Biochemist: The target is a DUF4878 domain-containing protein from Micromonosporaceae.

Target sequence: MRAMIRKAMIVMPLFVFSLAACGSNADKPETSPSSTSPTPAAAVASEAAPSPSAQAPSEEAALRQAVVAYSDAFLDAKPTVGYELFSARCKERVTLSEFTGMLTAAKQMYGKAMPIKTFEAQISGDLARVTYTYDVPALNQNKEPWVREDGKWKQDDC

Starting minibinder: MKIIKIGNFGFAVVELKRGKLLFPVFIATKDPKKLAKEVKKLEKLVKKLKGKSPKKIEKELEKFLEKLFKKYGKEFAAFLTVRKN

Modelled complex:
């Protein structure tokens, strides 16, 4: 673990970063269609160990691509890109401004983007649990929840 | 106070508003219990600093960060920025 320890000595002049926040364009937010998640099987899915891997190969490839895109955006501190990969639920809990601060802090700890070394996924309908690793074990994610919304895989661990 | 978990990171922002200036302090760590404890201390400090000059506010928040790094070292990432409201 190579977290960088910095004294916060640089803060003399004021720097203004107001996001050019697209302002208050509160175009009617629509609740994502709660894609039919009938509760039922979901409770069992947490025990998905006996689930044979009957997933379609294109779904697993799409999930892998989304996870790689999120990992790259996170570690390379590209918050707008990474935020678009959040589930609707996570966007309600975390604002873009908060996510931006998180990525800035994480960059201080790790310094640069790292590629994913190993990747495994368990997919059940519109839900997935992904496990992926890095050369820095502190970044490893175990059974990270992902959800498919409007045909796209989104990170749901918030 | 809002503590957010993203992946295996805990993250919080504690912000002091002073006139047209904002003093957000960002804190991240992989230990959510230690995060909650330090956020509470920071919130108390922010309340104490309300009404102080911007220079005093910045100086005291920097002291908090220095103490945090001295106590925890590599377990925490944290920084202060100053921006217009």
């Amino acid at each position: 673990m190579r977290a960088m320890i910095r004294k916060a000595m640089i803060v003399m002049p004021l720097f203004v970063f107001s996001l050019a926040a697209c302002g208050s364009n509160a175009d009617k937010p629509e609740t994502s269609p709660s894609s039919t998640s009938p509760t039922p099987a979901a409770a069992v899915a947490s025990e998905a160990a006996p689930s044979p891997s009957a997933q379609a190969p294109s779904e697993e490839a799409a999930l892998r691509q989304a996870v790689v895109a999120y990992s790259d955006a996170f570690l390379d501190a590209k918050p707008t890109v990474g935020y678009e990969l959040f589930s609707a639920r996570c966007k309600e809990r975390v604002t873009l401004s908060e996510f931006t601060g998180m990525l800035t802090a994480a960059k201080q700890m790790y310094g640069k983007a790292m590629p994913i070394k190993t990747f495994e996924a368990q997919i059940s309908g519109d839900l997935a649990r992904v496990t992926y690793t890095y050369d820095v074990p502190a970044l490893n994610q175990n059974k990270e929840p992902w959800v498919r919304e409007d045909g796209k895989w989104k990170q749901d661990d918030c | 106070m809002k503590i957010i978990k993203i992946g295996n990171f805990g993250f919080a922002v504690v912000e002091l508003k002073r006139g047209k200036l904002l003093f957000p302090v960002f804190i991240a760590t992989k230990d959510p219990k230690k995060l909650a404890k330090e956020v509470k201390k920071l919130e108390k400090l922010v309340k104490k600093l309300k009404g102080k000059s911007p220079k005093k506010i910045e100086k005291e928040l920097e002291k908090f960060l220095e103490k945090l790094f001295k106590k925890y070292g590599k377990e925490f990432a944290a920084f202060l920025t100053v921006r217009k409201n």

Structural biologist: All structures and outcomes here are computed predictions, with no experimental check.

Biochemist: The first step is G73L, in a binder loop. What does the glycine touch, and what follows?

Structural biologist: The starting design has no reliable placement on the target, so I can't assign contacts. The change is predicted to impair binding, and the placement stays uncertain. Leucine may restrict a loop that needs glycine's flexibility.

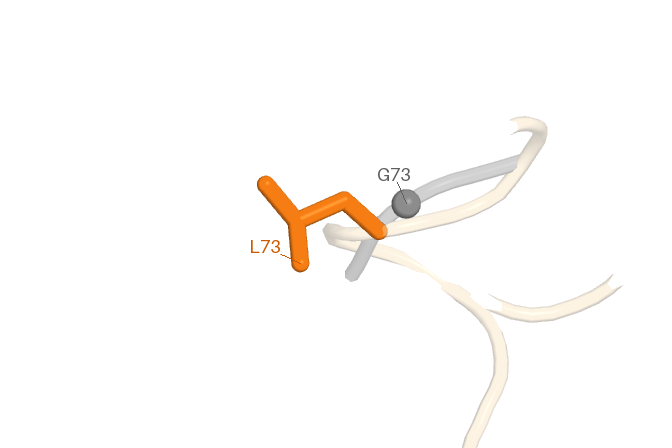
G73L, with the old binder laid onto the new pose, the old side chain gray and the new orange; target residues, blue in close-ups, are too distant to draw. Each close-up shows one of several predicted models, with close polar atoms joined by dashes; the text follows the consensus of the predictions, so the two can differ.

Biochemist: What about A77E, in the binder's fourth strand?

Structural biologist: The alanine's partners are likewise unknown. Adding a negative charge is computed to be unfavorable, and there is still no trustworthy pose to explain why.

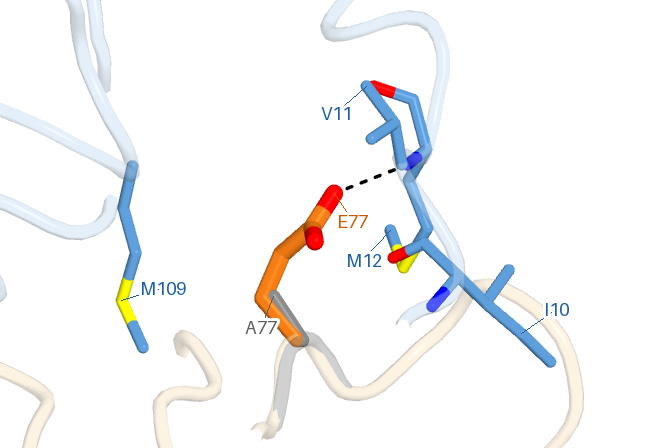
A77E near target I10, V11, M12 and M109, with the old binder laid onto the new pose.

Biochemist: And A77I at the same position?

Structural biologist: This too is a poorer predicted binder than the start, with no settled pose. Since both charged and hydrophobic replacements lose ground, the position may prefer something small.

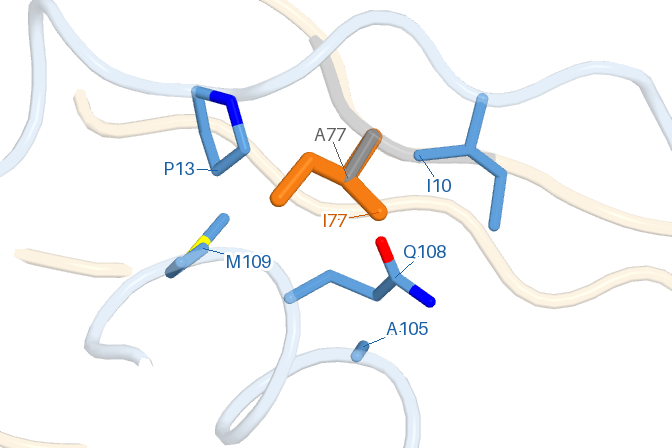
A77I near target I10, A105, Q108 and M109, with the old binder laid onto the new pose.

Biochemist: How does F11Y fare, in the second strand?

Structural biologist: I can't place the phenylalanine against the target either. The added hydroxyl is predicted to be harmful, and the complex remains too uncertain to suggest a cause.

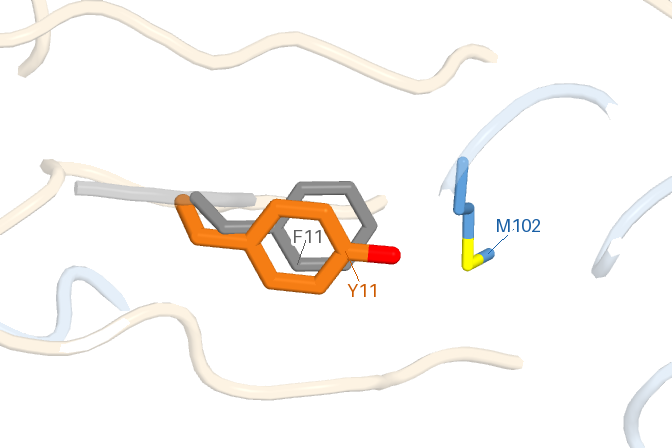
F11Y near target M102, with the old binder laid onto the new pose.

Biochemist: Next is K84A, in the loop at the binder's C-terminus.

Structural biologist: The lysine has no assignable partner. Trimming it is predicted to improve binding, so this becomes the template, our best design so far. The binder now adopts a credible pose, but A84 makes no consistent contact with the target, so the benefit may be indirect.

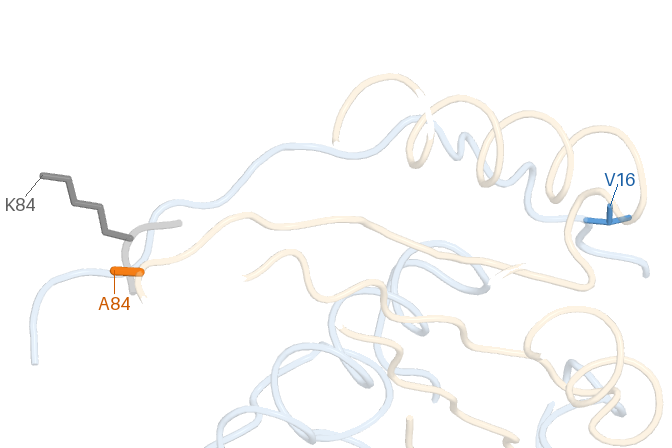
K84A near target V16.

Biochemist: What does F79Y do on that template?

Structural biologist: Binder F79, in the fourth strand, lies against target G101, T104 and A105. The variant is a far better predicted binder and becomes the template. Y79 keeps those contacts and adds target M9. Elsewhere, binder N8 gains a hydrogen bond to the backbone of target A138, and binder F26 settles against target M102. Small helical residues probably leave room for a flat ring, while the hydroxyl may suit the patch's edge. Some of the gain could come from better seating overall.

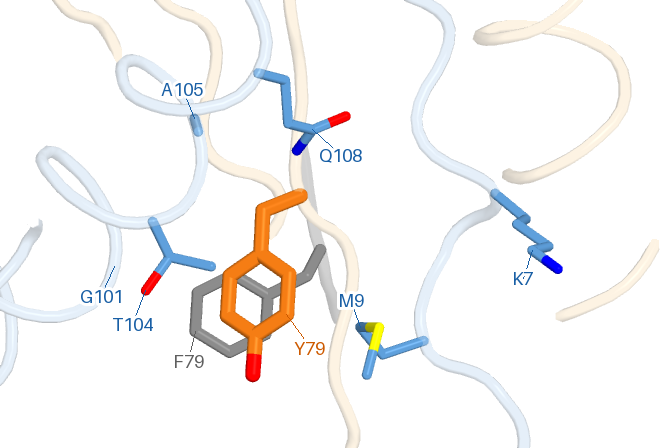
F79Y beside target M9, G101, T104 and A105.

Biochemist: What happens with F9H, in the second strand?

Structural biologist: Binder F9 nestles among target F74, A106, M109, Y110 and L139. Histidine is computed to be strongly unfavorable, and the pose becomes unreliable. A smaller, polar ring probably fills this hydrophobic pocket poorly and is costly to remove from water.

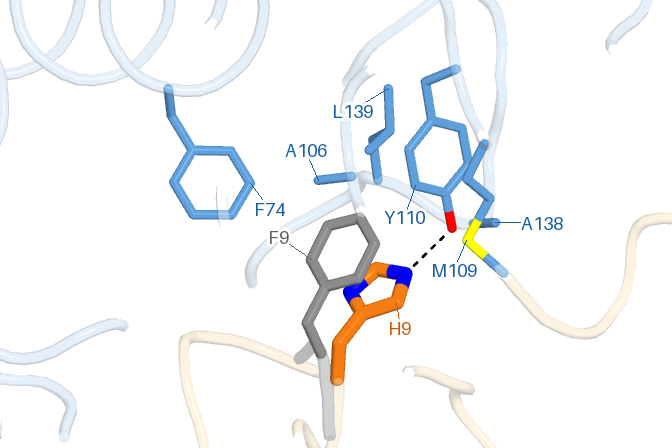
F9H among target F74, A106, M109, Y110 and L139.

Biochemist: And F69Y, in the second helix?

Structural biologist: Binder F69 has no persistent target contact in this template. The change is predicted to be harmless, without clear benefit, so F69 stays. Tyrosine finds no lasting partner either. A salt bridge appears between binder E58 and target K7, but brings no evident gain.

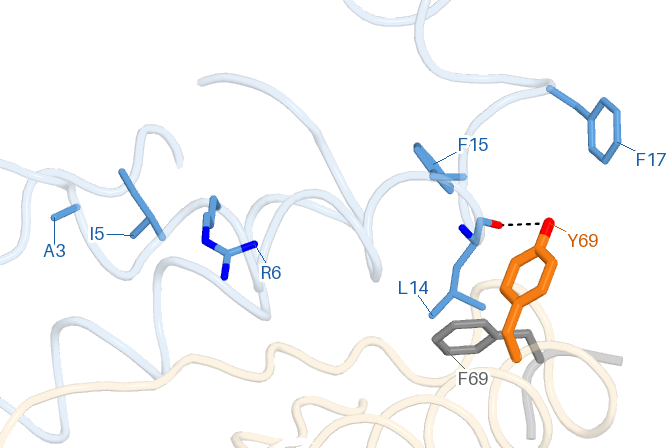
F69Y near target I5, R6, L14 and F17.

Biochemist: Then comes E75W, in a binder loop.

Structural biologist: The glutamate only grazes target M109. Tryptophan is predicted to impair binding severely, and the binder loses its defined placement. So slight a contact doesn't explain that, though a bulky ring might disturb the loop.

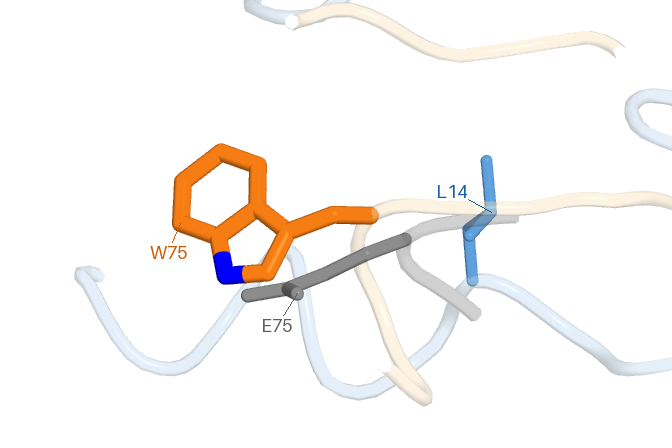
E75W near target L14.

Biochemist: What about F9Y?

Structural biologist: This again replaces the binder ring held by target F74, A106, M109, Y110 and L139. The result is a much poorer predicted binder, with no dependable pose. Tyrosine and histidine both bring polar atoms, so I infer that the pocket wants a purely nonpolar ring.

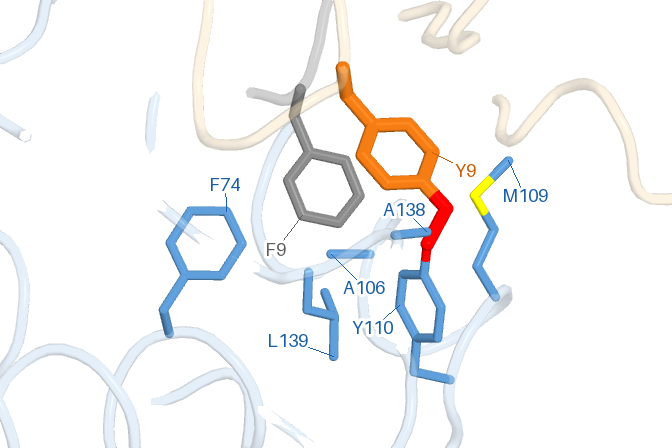
F9Y among target F74, A106, M109, Y110 and L139.

Biochemist: How about L65A, in the second helix?

Structural biologist: The leucine makes no regular contact with the target. Shortening it is computed to be favorable, and the template now carries K84A/F79Y/L65A. Binder A65 rests against target I5, and binder A77 gains contact with target Q108. The smaller side chain may let the target's N-terminal segment come closer.

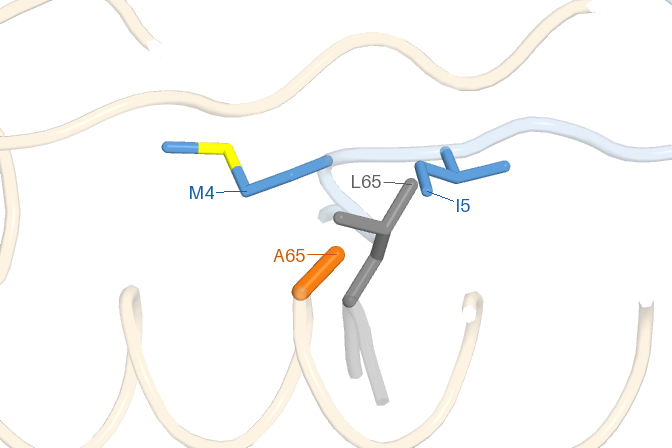
L65A beside target M4 and I5.

Biochemist: What does T29F do, in the third strand?

Structural biologist: Binder T29 just brushes target M109. The change is predicted to be very harmful, leaving the pose uncertain. A large ring may not fit where the compact, strand-friendly threonine sits.

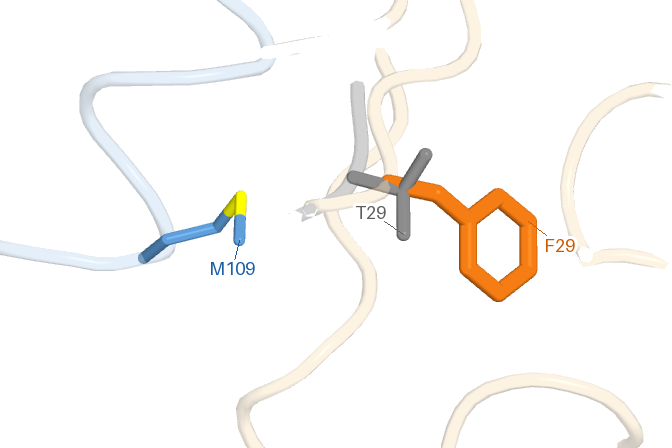
T29F near target M109, with the variant laid onto the earlier design's pose.

Biochemist: And reversing a charge in the second helix, with E66K?

Structural biologist: Binder E66 has no stable partner on the target. The swap is computed to be neutral, and the template keeps glutamate. Lysine only skims target I10, so charge here probably matters little.

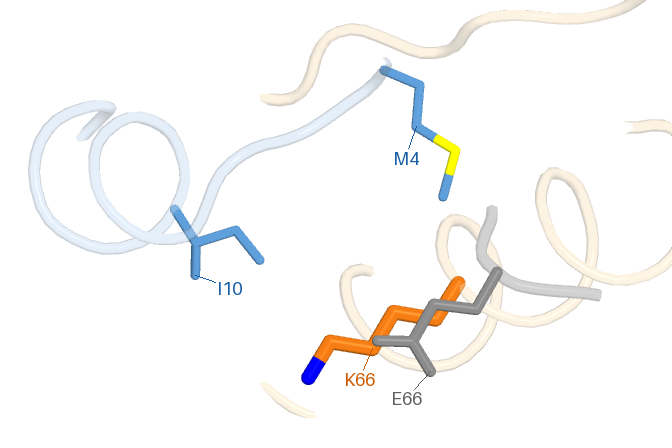
E66K near target M4 and I10.

Biochemist: Next is V13P, in the second strand.

Structural biologist: Binder V13 makes marginal contact with target M102. Proline is predicted to impair binding greatly, and no convincing pose remains. It lacks a backbone amide hydrogen and tends to distort strands, so it probably disrupts the one carrying binder F9 and F11.

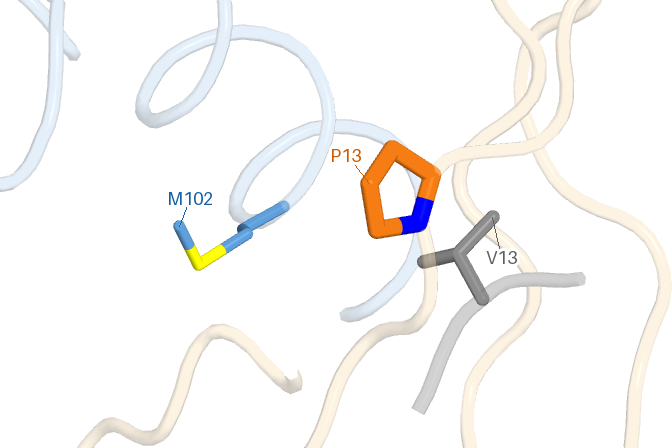
V13P near target M102.

Biochemist: What about K44R, in the first helix?

Structural biologist: The lysine doesn't steadily engage the target. Predicted binding is essentially unchanged, and K44 stays. Arginine keeps the charge and also finds no partner, as one would expect away from the interface.

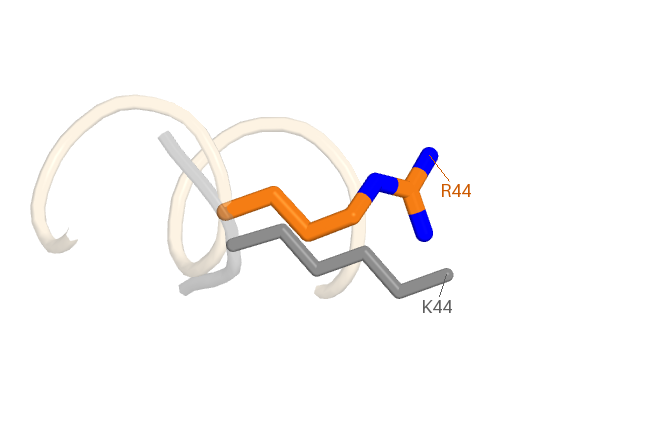
K44R, with no target residue close enough to draw.

Biochemist: And V82I, in the C-terminal loop?

Structural biologist: Binder V82 lightly touches target I10. The extra carbon is predicted to be neither helpful nor harmful, so valine stays. Isoleucine doesn't maintain that contact, which suggests it contributes little.

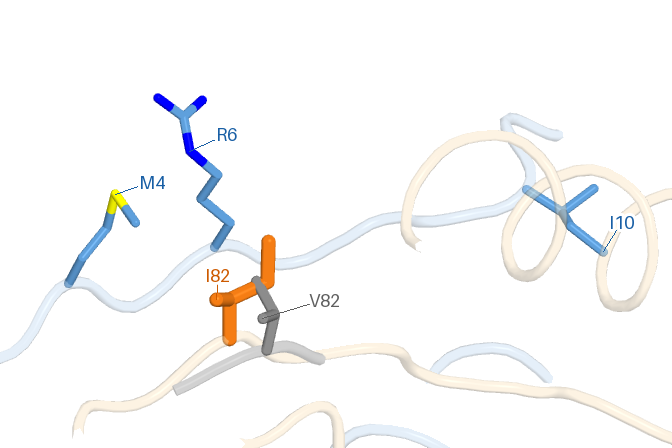
V82I near target M4, R6 and I10.

Biochemist: How does K30L fare, in the loop after the third strand?

Structural biologist: Binder K30 lies along target M109, Y110 and A138, and hydrogen bonds to the A138 backbone. The variant is about as good a predicted binder, so the template keeps lysine. Leucine retains target M109 and A138 and reaches L139, but loses Y110 and the hydrogen bond. Binder N8 also bonds to target Q141 through its backbone instead of its side chain. The new hydrophobic contact may offset the losses.

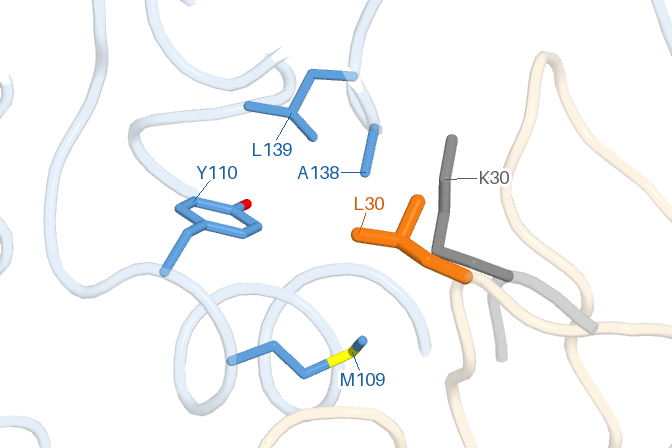
K30L beside target M109, Y110, A138 and L139.

Biochemist: Which design comes out best overall?

Structural biologist: The one with K84A/F79Y/L65A, a far better predicted binder than the start, with a confidently modelled interface.

Its sequence: MKIIKIGNFGFAVVELKRGKLLFPVFIATKDPKKLAKEVKKLEKLVKKLKGKSPKKIEKELEKFAEKLFKKYGKEFAAYLTVRAN

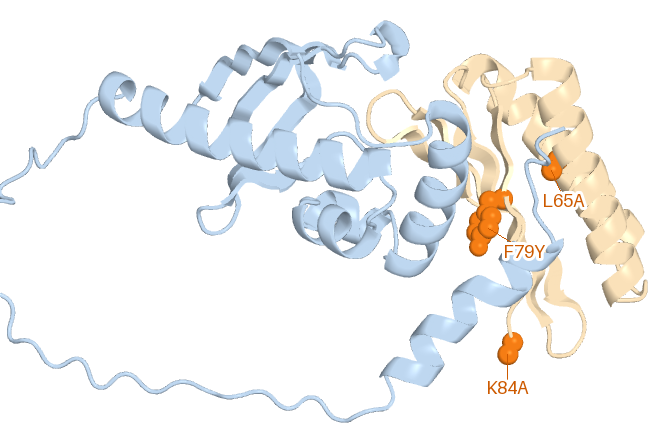
The final complex, with the target pale blue, the binder pale orange and the side chains that differ from the start as orange spheres.

Biochemist: So what does this target want from a binder?

Structural biologist: The predictions favor a hydrophobic sheet face laid over the target helix around M102 to M109. Binder position 9 wants phenylalanine, in the pocket formed with target F74, Y110 and L139. Beside it, binder F11 covers target F74, M102 and A106, while binder I4, I6, F26 and A28 extend the nonpolar surface. At binder position 79, tyrosine is preferred to phenylalanine over target G101, T104 and A105.

Polar contacts line the edges in the model, though most go untested. Binder K2 forms a salt bridge with target E98, and binder N8 hydrogen bonds to target Q141 and the backbones of A138 and N140. The backbones of binder G7 and A78 bond to target D157 and Q108, respectively. Binder position 30 accepts either lysine or leucine.

The predictions also favor alanine at binder positions 65 and 84, and, less certainly, keeping G73, A77 and F11, which are tested only before a pose emerges. They argue against polar rings at position 9, bulky aromatics at 29 and 75, and proline at 13. Even binder residues that hardly meet the target can matter greatly to predicted binding, probably by holding the contact surface in shape.